Swapping side chains in a nanobody against a TrpR-related protein

The target was the YerC/YecD family TrpR-related protein from Lysobacter niastensis: MKRRAQEVDAAEDPMGSLAAAFAGLRSTAQIKAFLEDLCTPAELESMTDRWRVVPLLAEGVPYREIHERTAVSVTTIGRVARTLERGAGGYAAAMARHTKRSR

The starting nanobody, numbered sequentially along its chain, was: QVQLQESGGGLVQPGGSLRLSCAASGTISSINFGGWYRQAPGKERELVASIIRNGRTYYAESVEGRFTISRDNVKNTLYLQMNSLKPEDTAMYYCRDIVRDSWGQGTQVTVSS

Folding the sequences together gives this model.
Amino acid sequence: MKRRAQEVDAAEDPMGSLAAAFAGLRSTAQIKAFLEDLCTPAELESMTDRWRVVPLLAEGVPYREIHERTAVSVTTIGRVARTLERGAGGYAAAMARHTKRSR
Amino acid sequence: QVQLQESGGGLVQPGGSLRLSCAASGTISSINFGGWYRQAPGKERELVASIIRNGRTYYAESVEGRFTISRDNVKNTLYLQMNSLKPEDTAMYYCRDIVRDSWGQGTQVTVSS
């Protein structure tokens, strides 16, 4: 199935416009390059820290152990946990994505 | 290491119901983040439903209101209750432990008169 970036008026929906740009990219490499252009190194570190915590929380790893393994603050871990439980569902969707194994 | 075994598939008439089961076994048998996927011939495998650790569930639009995912943590079993089945629901259905990225072998569901 082809994925196409949805045309969105950035002046009226800036978040939607940014999301459409991501949706139009076709590879991990393109997405990584976009993130590197879009974000400062500190912003990237913060975002990758949060993402790293998500699968550990999904496994049920205790917060203290997550902190020890990742150096991510307990405050941040708790925020990620609340977002996984009550947020928009984006973390669950990203976790559930699958890629066909190459044979 | 977790091993997943699906069961409950079969042939059913439109409007009918089926309940799929996915039993987890092995050294780690809890399914903290589980999902059901389906693949029709010639199509990509798609997520049908998922359930996270706290019990929150997610559904594909095409099945919302008709399918219900649930989990029995005592039996380490993931379920998919499928009601009001339609011919377009015909597919191989797969269980997945999403955190461990482990898949079952699949169970066939065929909806036809």

All structures and all effects of sequence changes were predicted by computer, and none was measured.

Design 1. R56K+I98V altered two binder loops. In CDR2, R56 had hydrogen-bonded to the backbone of target E85 and G87, while in CDR3, I98 had rested against target M95 and A96. Our model suggested that the pair greatly hindered recognition of the target, so the start remained the running best. No reliable binding arrangement emerged. Both swaps shortened a side chain and may have left it unable to reach its partners, but their effects could not be separated.

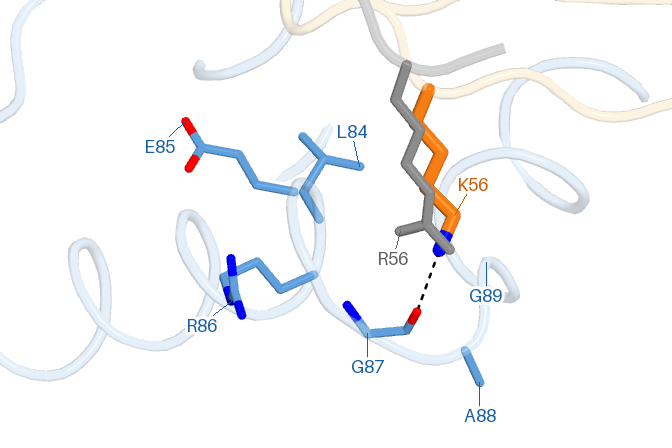
R56K beside target residues L84 to G89, with the old side chain in gray, the new one in orange and the target in blue. Dashes in these pictures mark polar contacts in a single prediction; the description keeps to bonds found in a majority of the models.

Design 2. F33I+I52M changed the binder's F33 in CDR1, which had lain against target A92 and M95, and I52 in CDR2, which had touched target L84. In summary, the prediction was a large setback, and neither swap was kept. The nanobody could no longer be placed with confidence. Both replacements were still hydrophobic, which suggested that this helical surface needed a particular shape as well as nonpolar chemistry.

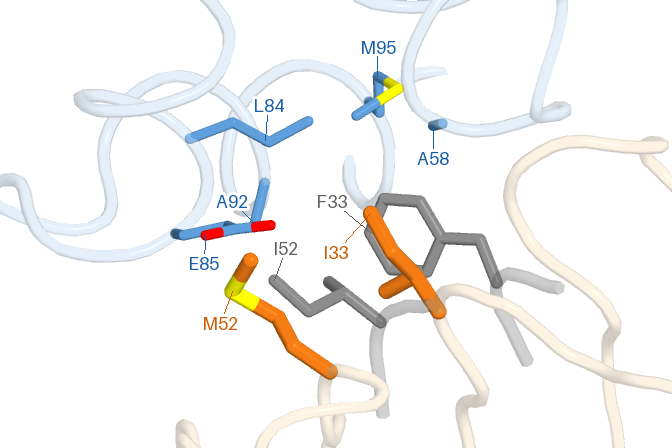
F33I+I52M near target A58, L84, E85, A92 and M95.

Design 3. S30R+N54S replaced the binder's S30 in CDR1, which had no lasting target contact, and N54 in CDR2, which had leaned on target E85. The binder carrying both was predicted to outperform the running best, and it took that place. R30 also found no stable partner, and S54 only grazed E85. The contacts did not explain the gain, and neither swap could be credited alone.

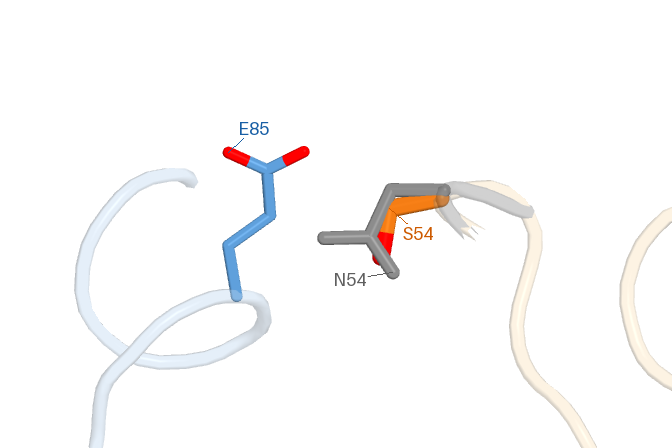
N54S next to target E85.

Design 4. R56G removed the binder side chain that had lain along target E85 and hydrogen-bonded to the backbone of E85 and G87. The variant was expected to be far less able to bind the target and was dropped. Its position on the target became uncertain. Glycine has nothing with which to reach that backbone, so an anchor was probably lost, and the added flexibility may also have loosened CDR2.

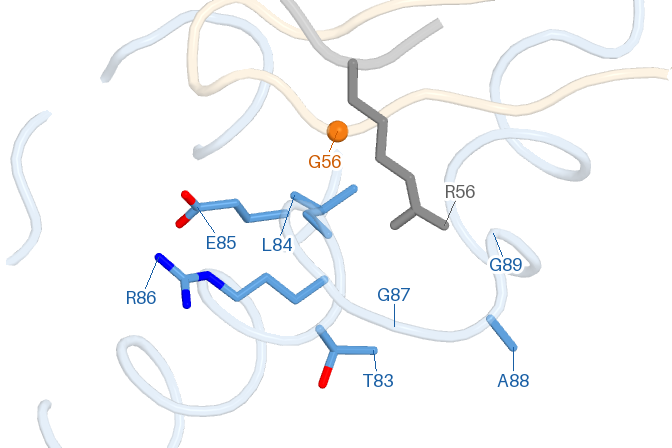
R56G beside target residues T83 to G89.

Design 5. S54N+R96K restored asparagine at binder position 54, where serine had brushed target E85, and replaced CDR3's R96, which had hydrogen-bonded to the backbone of target A96. Our model suggested that this severely hindered recognition, and the running best stood. No trustworthy complex was obtained. Because N54 had been tolerated in the start, suspicion fell on R96K, although it was not tested alone. Lysine keeps arginine's charge but lacks its broad, flat array of hydrogen-bond donors.

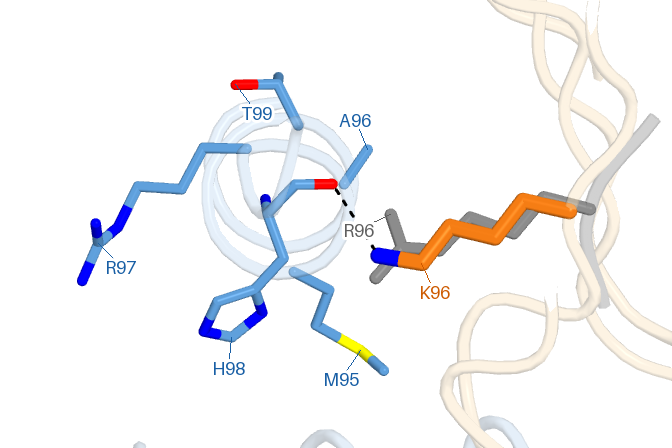
R96K near target residues M95 to T99.

Design 6. R56K, now alone, changed the binder arginine that had touched target E85 and bonded to the backbone of both E85 and G87. The computed verdict was a setback, and the swap was discarded. K56 kept the backbone bond to E85 but lost the one to G87, along with the packing against E85. With lysine costing less than glycine had, the likely reading was that a single amino group did only part of the work of arginine's forked tip.

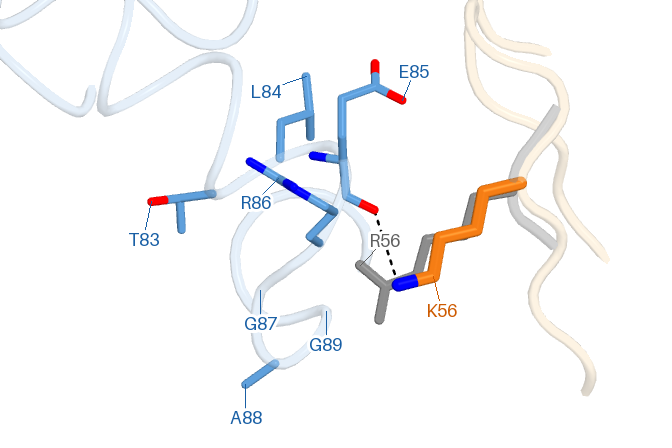
R56K alongside target residues T83 to G89.

Design 7. F33L+D101T exchanged the binder ring that had sat on target A92 and M95, together with a CDR3 aspartate that had no persistent target contact. This binder was predicted to underperform the running best by a wide margin and was set aside. It had no dependable placement on the target. Both designs that put an aliphatic residue at position 33 had now fared badly, hinting that the aromatic ring mattered, though each carried a second swap.

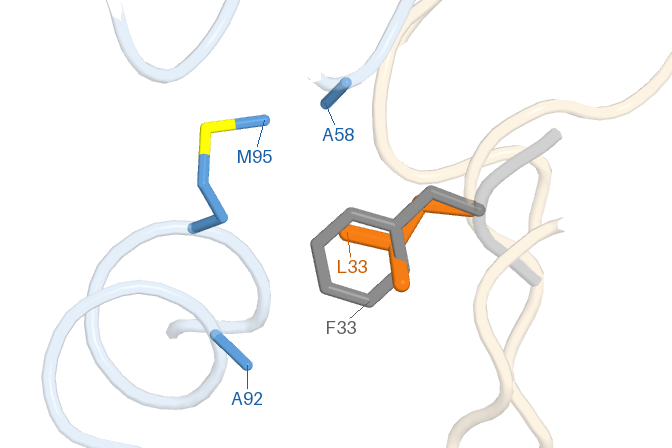
F33L, laid onto the earlier design's pose, near target A58, A92 and M95.

Design 8. D101N neutralized the binder's D101, which had made no regular contact with the target. The variant was expected to be about as able to bind as the running best, and it was not adopted. N101 likewise held no target residue. The negative charge therefore seemed dispensable in this background, at least when the side chain kept its size and polarity.

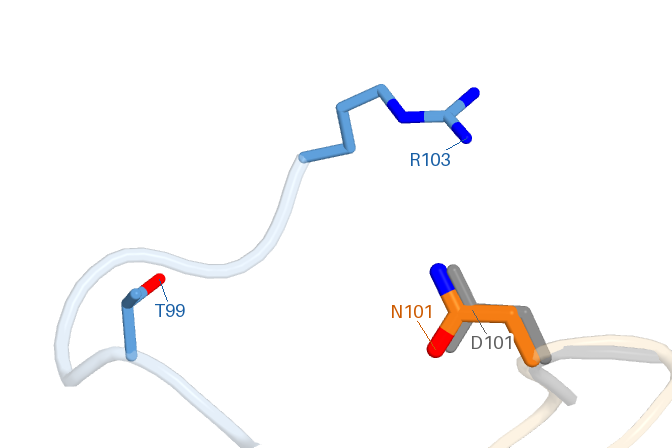
D101N with target T99 and R103.

Design 9. N32M replaced the binder's CDR1 asparagine, which had hydrogen-bonded to the backbone of target E59. Our model suggested that the swap strongly hindered recognition, so N32 stayed. M32 still lay against E59, but the hydrogen bond was gone. Backbone groups near the end of a helix often need an outside partner, and the inability of methionine's side chain to donate a hydrogen bond probably accounted for the loss.

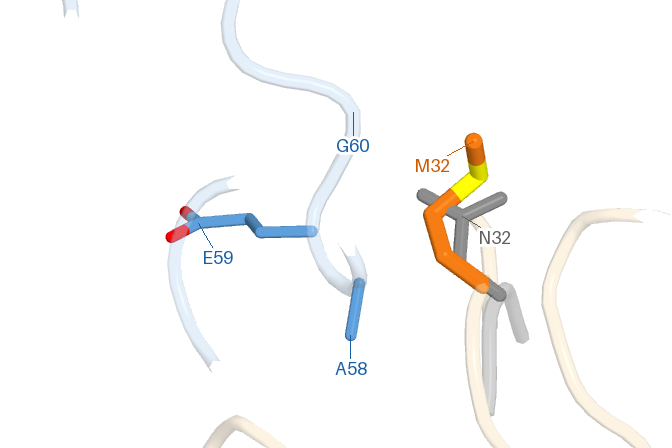
N32M beside target A58, E59 and G60.

Design 10. V99F enlarged the binder's CDR3 valine, which had nestled against target A58 and E59. The prediction amounted to a major setback, and valine was retained. The model settled on no convincing complex, so the ring's contacts could not be read. Phenylalanine may have fitted poorly beside the charged E59 in this version of the interface, but that did not establish that every large residue would be excluded.

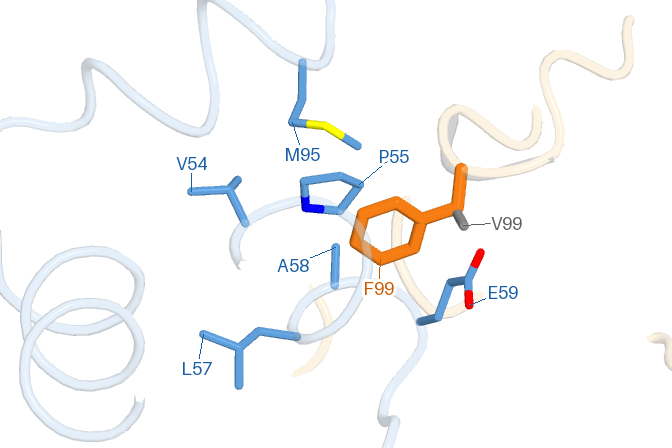
V99F, laid onto the earlier design's pose, near target P55, A58, E59 and M95.

Design 11. I52L moved a branch in the binder's CDR2 isoleucine, which in the running best had only skimmed target L84 and A92. The binder carrying it was predicted to bind better and became the running best. L52 packed against L84. Elsewhere, binder N32 gained a further hydrogen bond to target E59 and binder F33 reached target A58, although binder D97 came close to the like-charged E59. Leucine's shape probably suited L84 better and let neighboring loops settle, with no change in side-chain size.

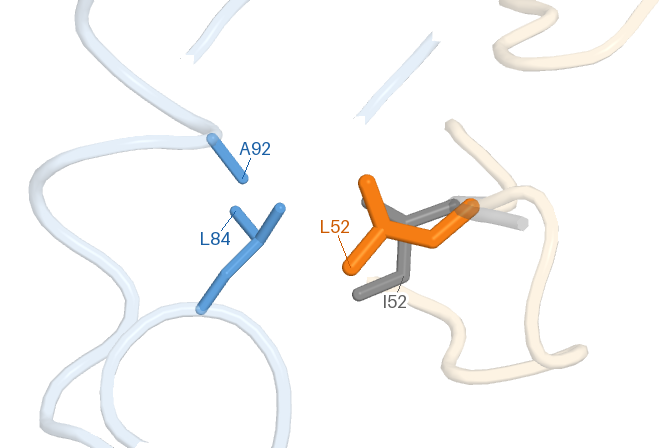
I52L near target L84 and A92.

Design 12. R96L+R100Q removed two positive charges from the binder's CDR3. R96 had bonded to the backbone of target A96, and R100 had formed a salt bridge with target E59. The variant was expected to be much less able to bind and was not carried forward. No well-defined complex remained. Leucine's side chain cannot donate a hydrogen bond and glutamine cannot form a salt bridge, so either swap, or both, could have been responsible.

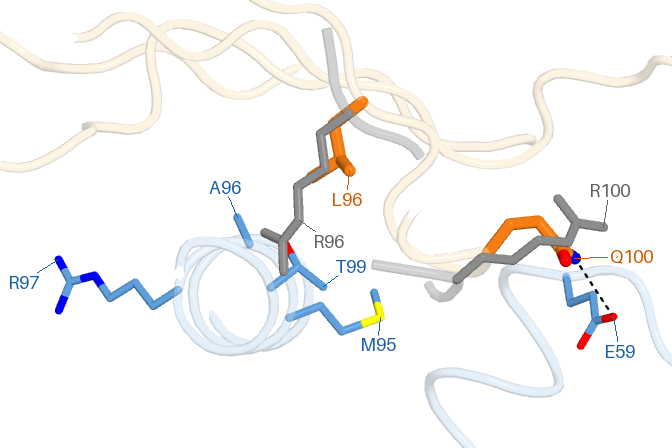
R96L+R100Q near target E59, M95, A96 and R97.

Design 13. S54R+V99Y changed the binder's S54, by then hydrogen-bonded to target E85, and V99, which had touched target E59. Our model suggested that the pair hindered recognition, and the running best was unchanged. R54 lay against E85 and formed a salt bridge with it, while Y99 contacted target P55 and E59. Binder Y37 gained contact with target H98 and binder D97 no longer sat close to E59, but binder F33 lost target A58. An aromatic ring could thus be accommodated at position 99, perhaps at the price of a shifted fit, though neither swap could be blamed alone.

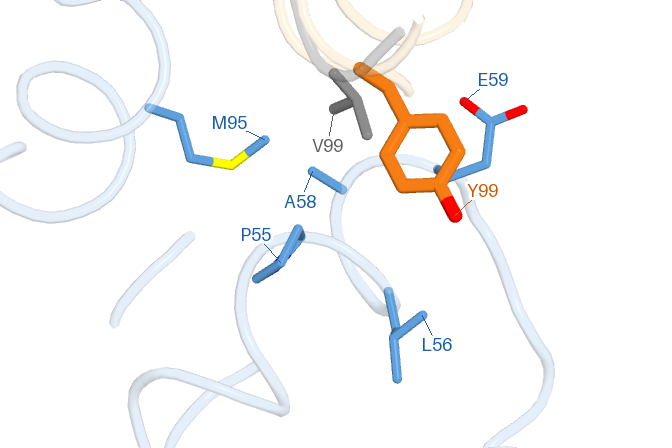
V99Y near target P55, L56, A58, E59 and M95.

Design 14. S54A+R96Y replaced two hydrogen-bonding binder residues: S54 had engaged target E85, and R96 the backbone of target A96. The computed result was a severe setback, and both swaps were dropped. The binding geometry was left unresolved. Tyrosine may have been unable to reproduce arginine's backbone bond. That fitted the results with lysine and leucine, but each replacement of R96 had come with another swap.

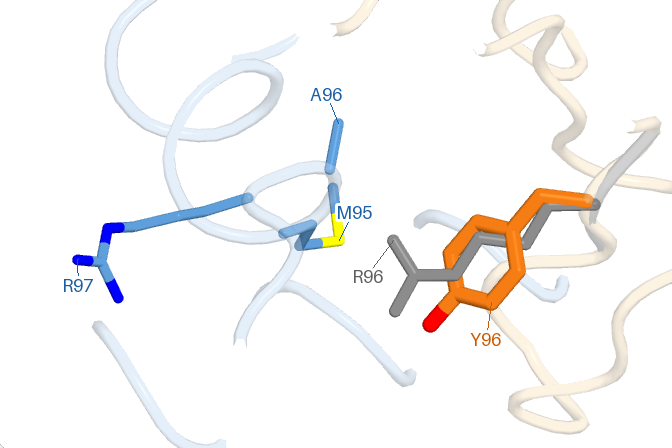
R96Y, laid onto the earlier design's pose, beside target M95, A96 and R97.

Design 15. Y58V+D101H altered the binder's Y58 in CDR2, which had covered target G89 and A92, and D101, which by this stage had a salt bridge with target R101. This binder was predicted to underperform the running best and was not kept. Neither new residue held a lasting contact. Binder N32 also lost its added bond to target E59, binder L47 left target A96, and binder D97 was no longer near E59. Valine was probably too short to replace the ring, though the lost salt bridge may also have contributed.

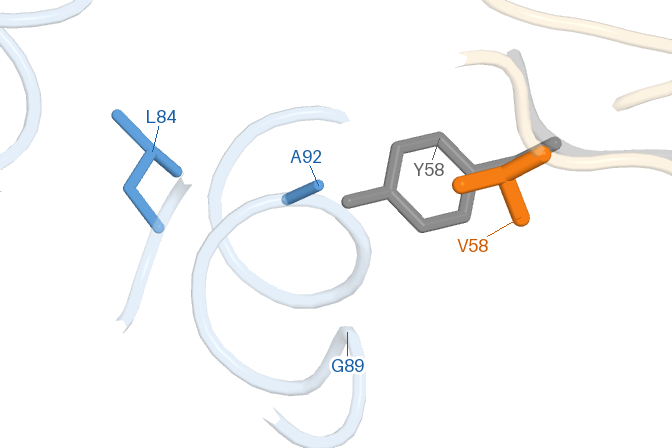
Y58V near target L84, G89 and A92.

Design 16. Y58F removed only the hydroxyl from the binder ring that had rested on target G89 and A92. The variant was expected to be better able to bind and became the running best. F58 touched the same two residues, so the contacts alone did not explain the gain. Plausibly the ring did the useful work over these small residues, while the hydroxyl was costly to draw out of water.

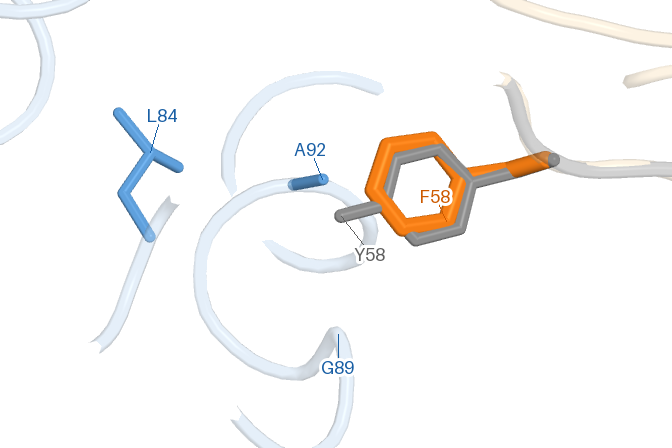
Y58F near target L84, G89 and A92.

The best design overall carried S30R+I52L+N54S+Y58F and was predicted to bind far better than the start, with a confidently modelled interface: QVQLQESGGGLVQPGGSLRLSCAASGTISRINFGGWYRQAPGKERELVASILRSGRTFYAESVEGRFTISRDNVKNTLYLQMNSLKPEDTAMYYCRDIVRDSWGQGTQVTVSS

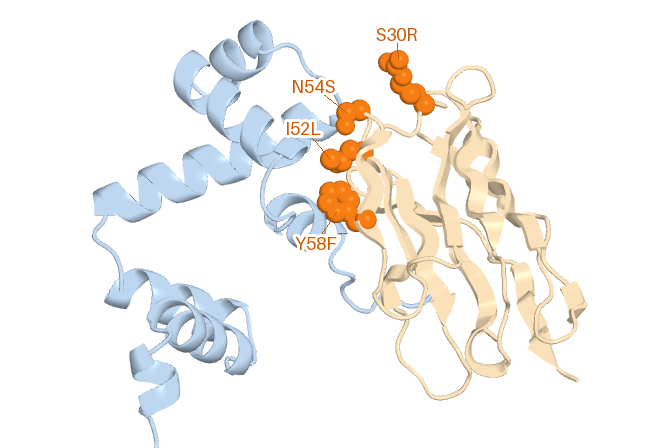
The whole final complex, with the target in pale blue, the binder in pale orange and the side chains that differ from the start as orange spheres.

The predictions favored a binder that hydrogen-bonded to the target's backbone at several sites. Single swaps supported asparagine at binder position 32, facing target E59, and arginine at 56, which finally held the backbone of target L84, E85 and G87. Arginine at binder position 96, bonded to target A96, and at 100, paired with target E59, also appeared valuable, on the weaker evidence of paired swaps. A small polar serine at 54 suited target E85, though its benefit was never separated from that of S30R.

For the nonpolar surface, the predictions favored closely matched shapes on the binder: leucine at 52 against target L84, phenylalanine at 58 over target G89 and A92, compact valine at 99 beside target P55 and E59, and probably phenylalanine at 33 across target A58, A92 and M95. Binder I98 covered target M95 and A96, while the untested framework residues Y37, R45, L47 and W103 met target A96 or H98.

The predictions argued against removing backbone hydrogen bonds, enlarging binder position 99 and, less certainly, trading the interface rings for aliphatic side chains. Keeping a charge or adding a salt bridge did not ensure better predicted binding, and the gains traceable to single swaps came from small adjustments to hydrophobic side chains already at the interface.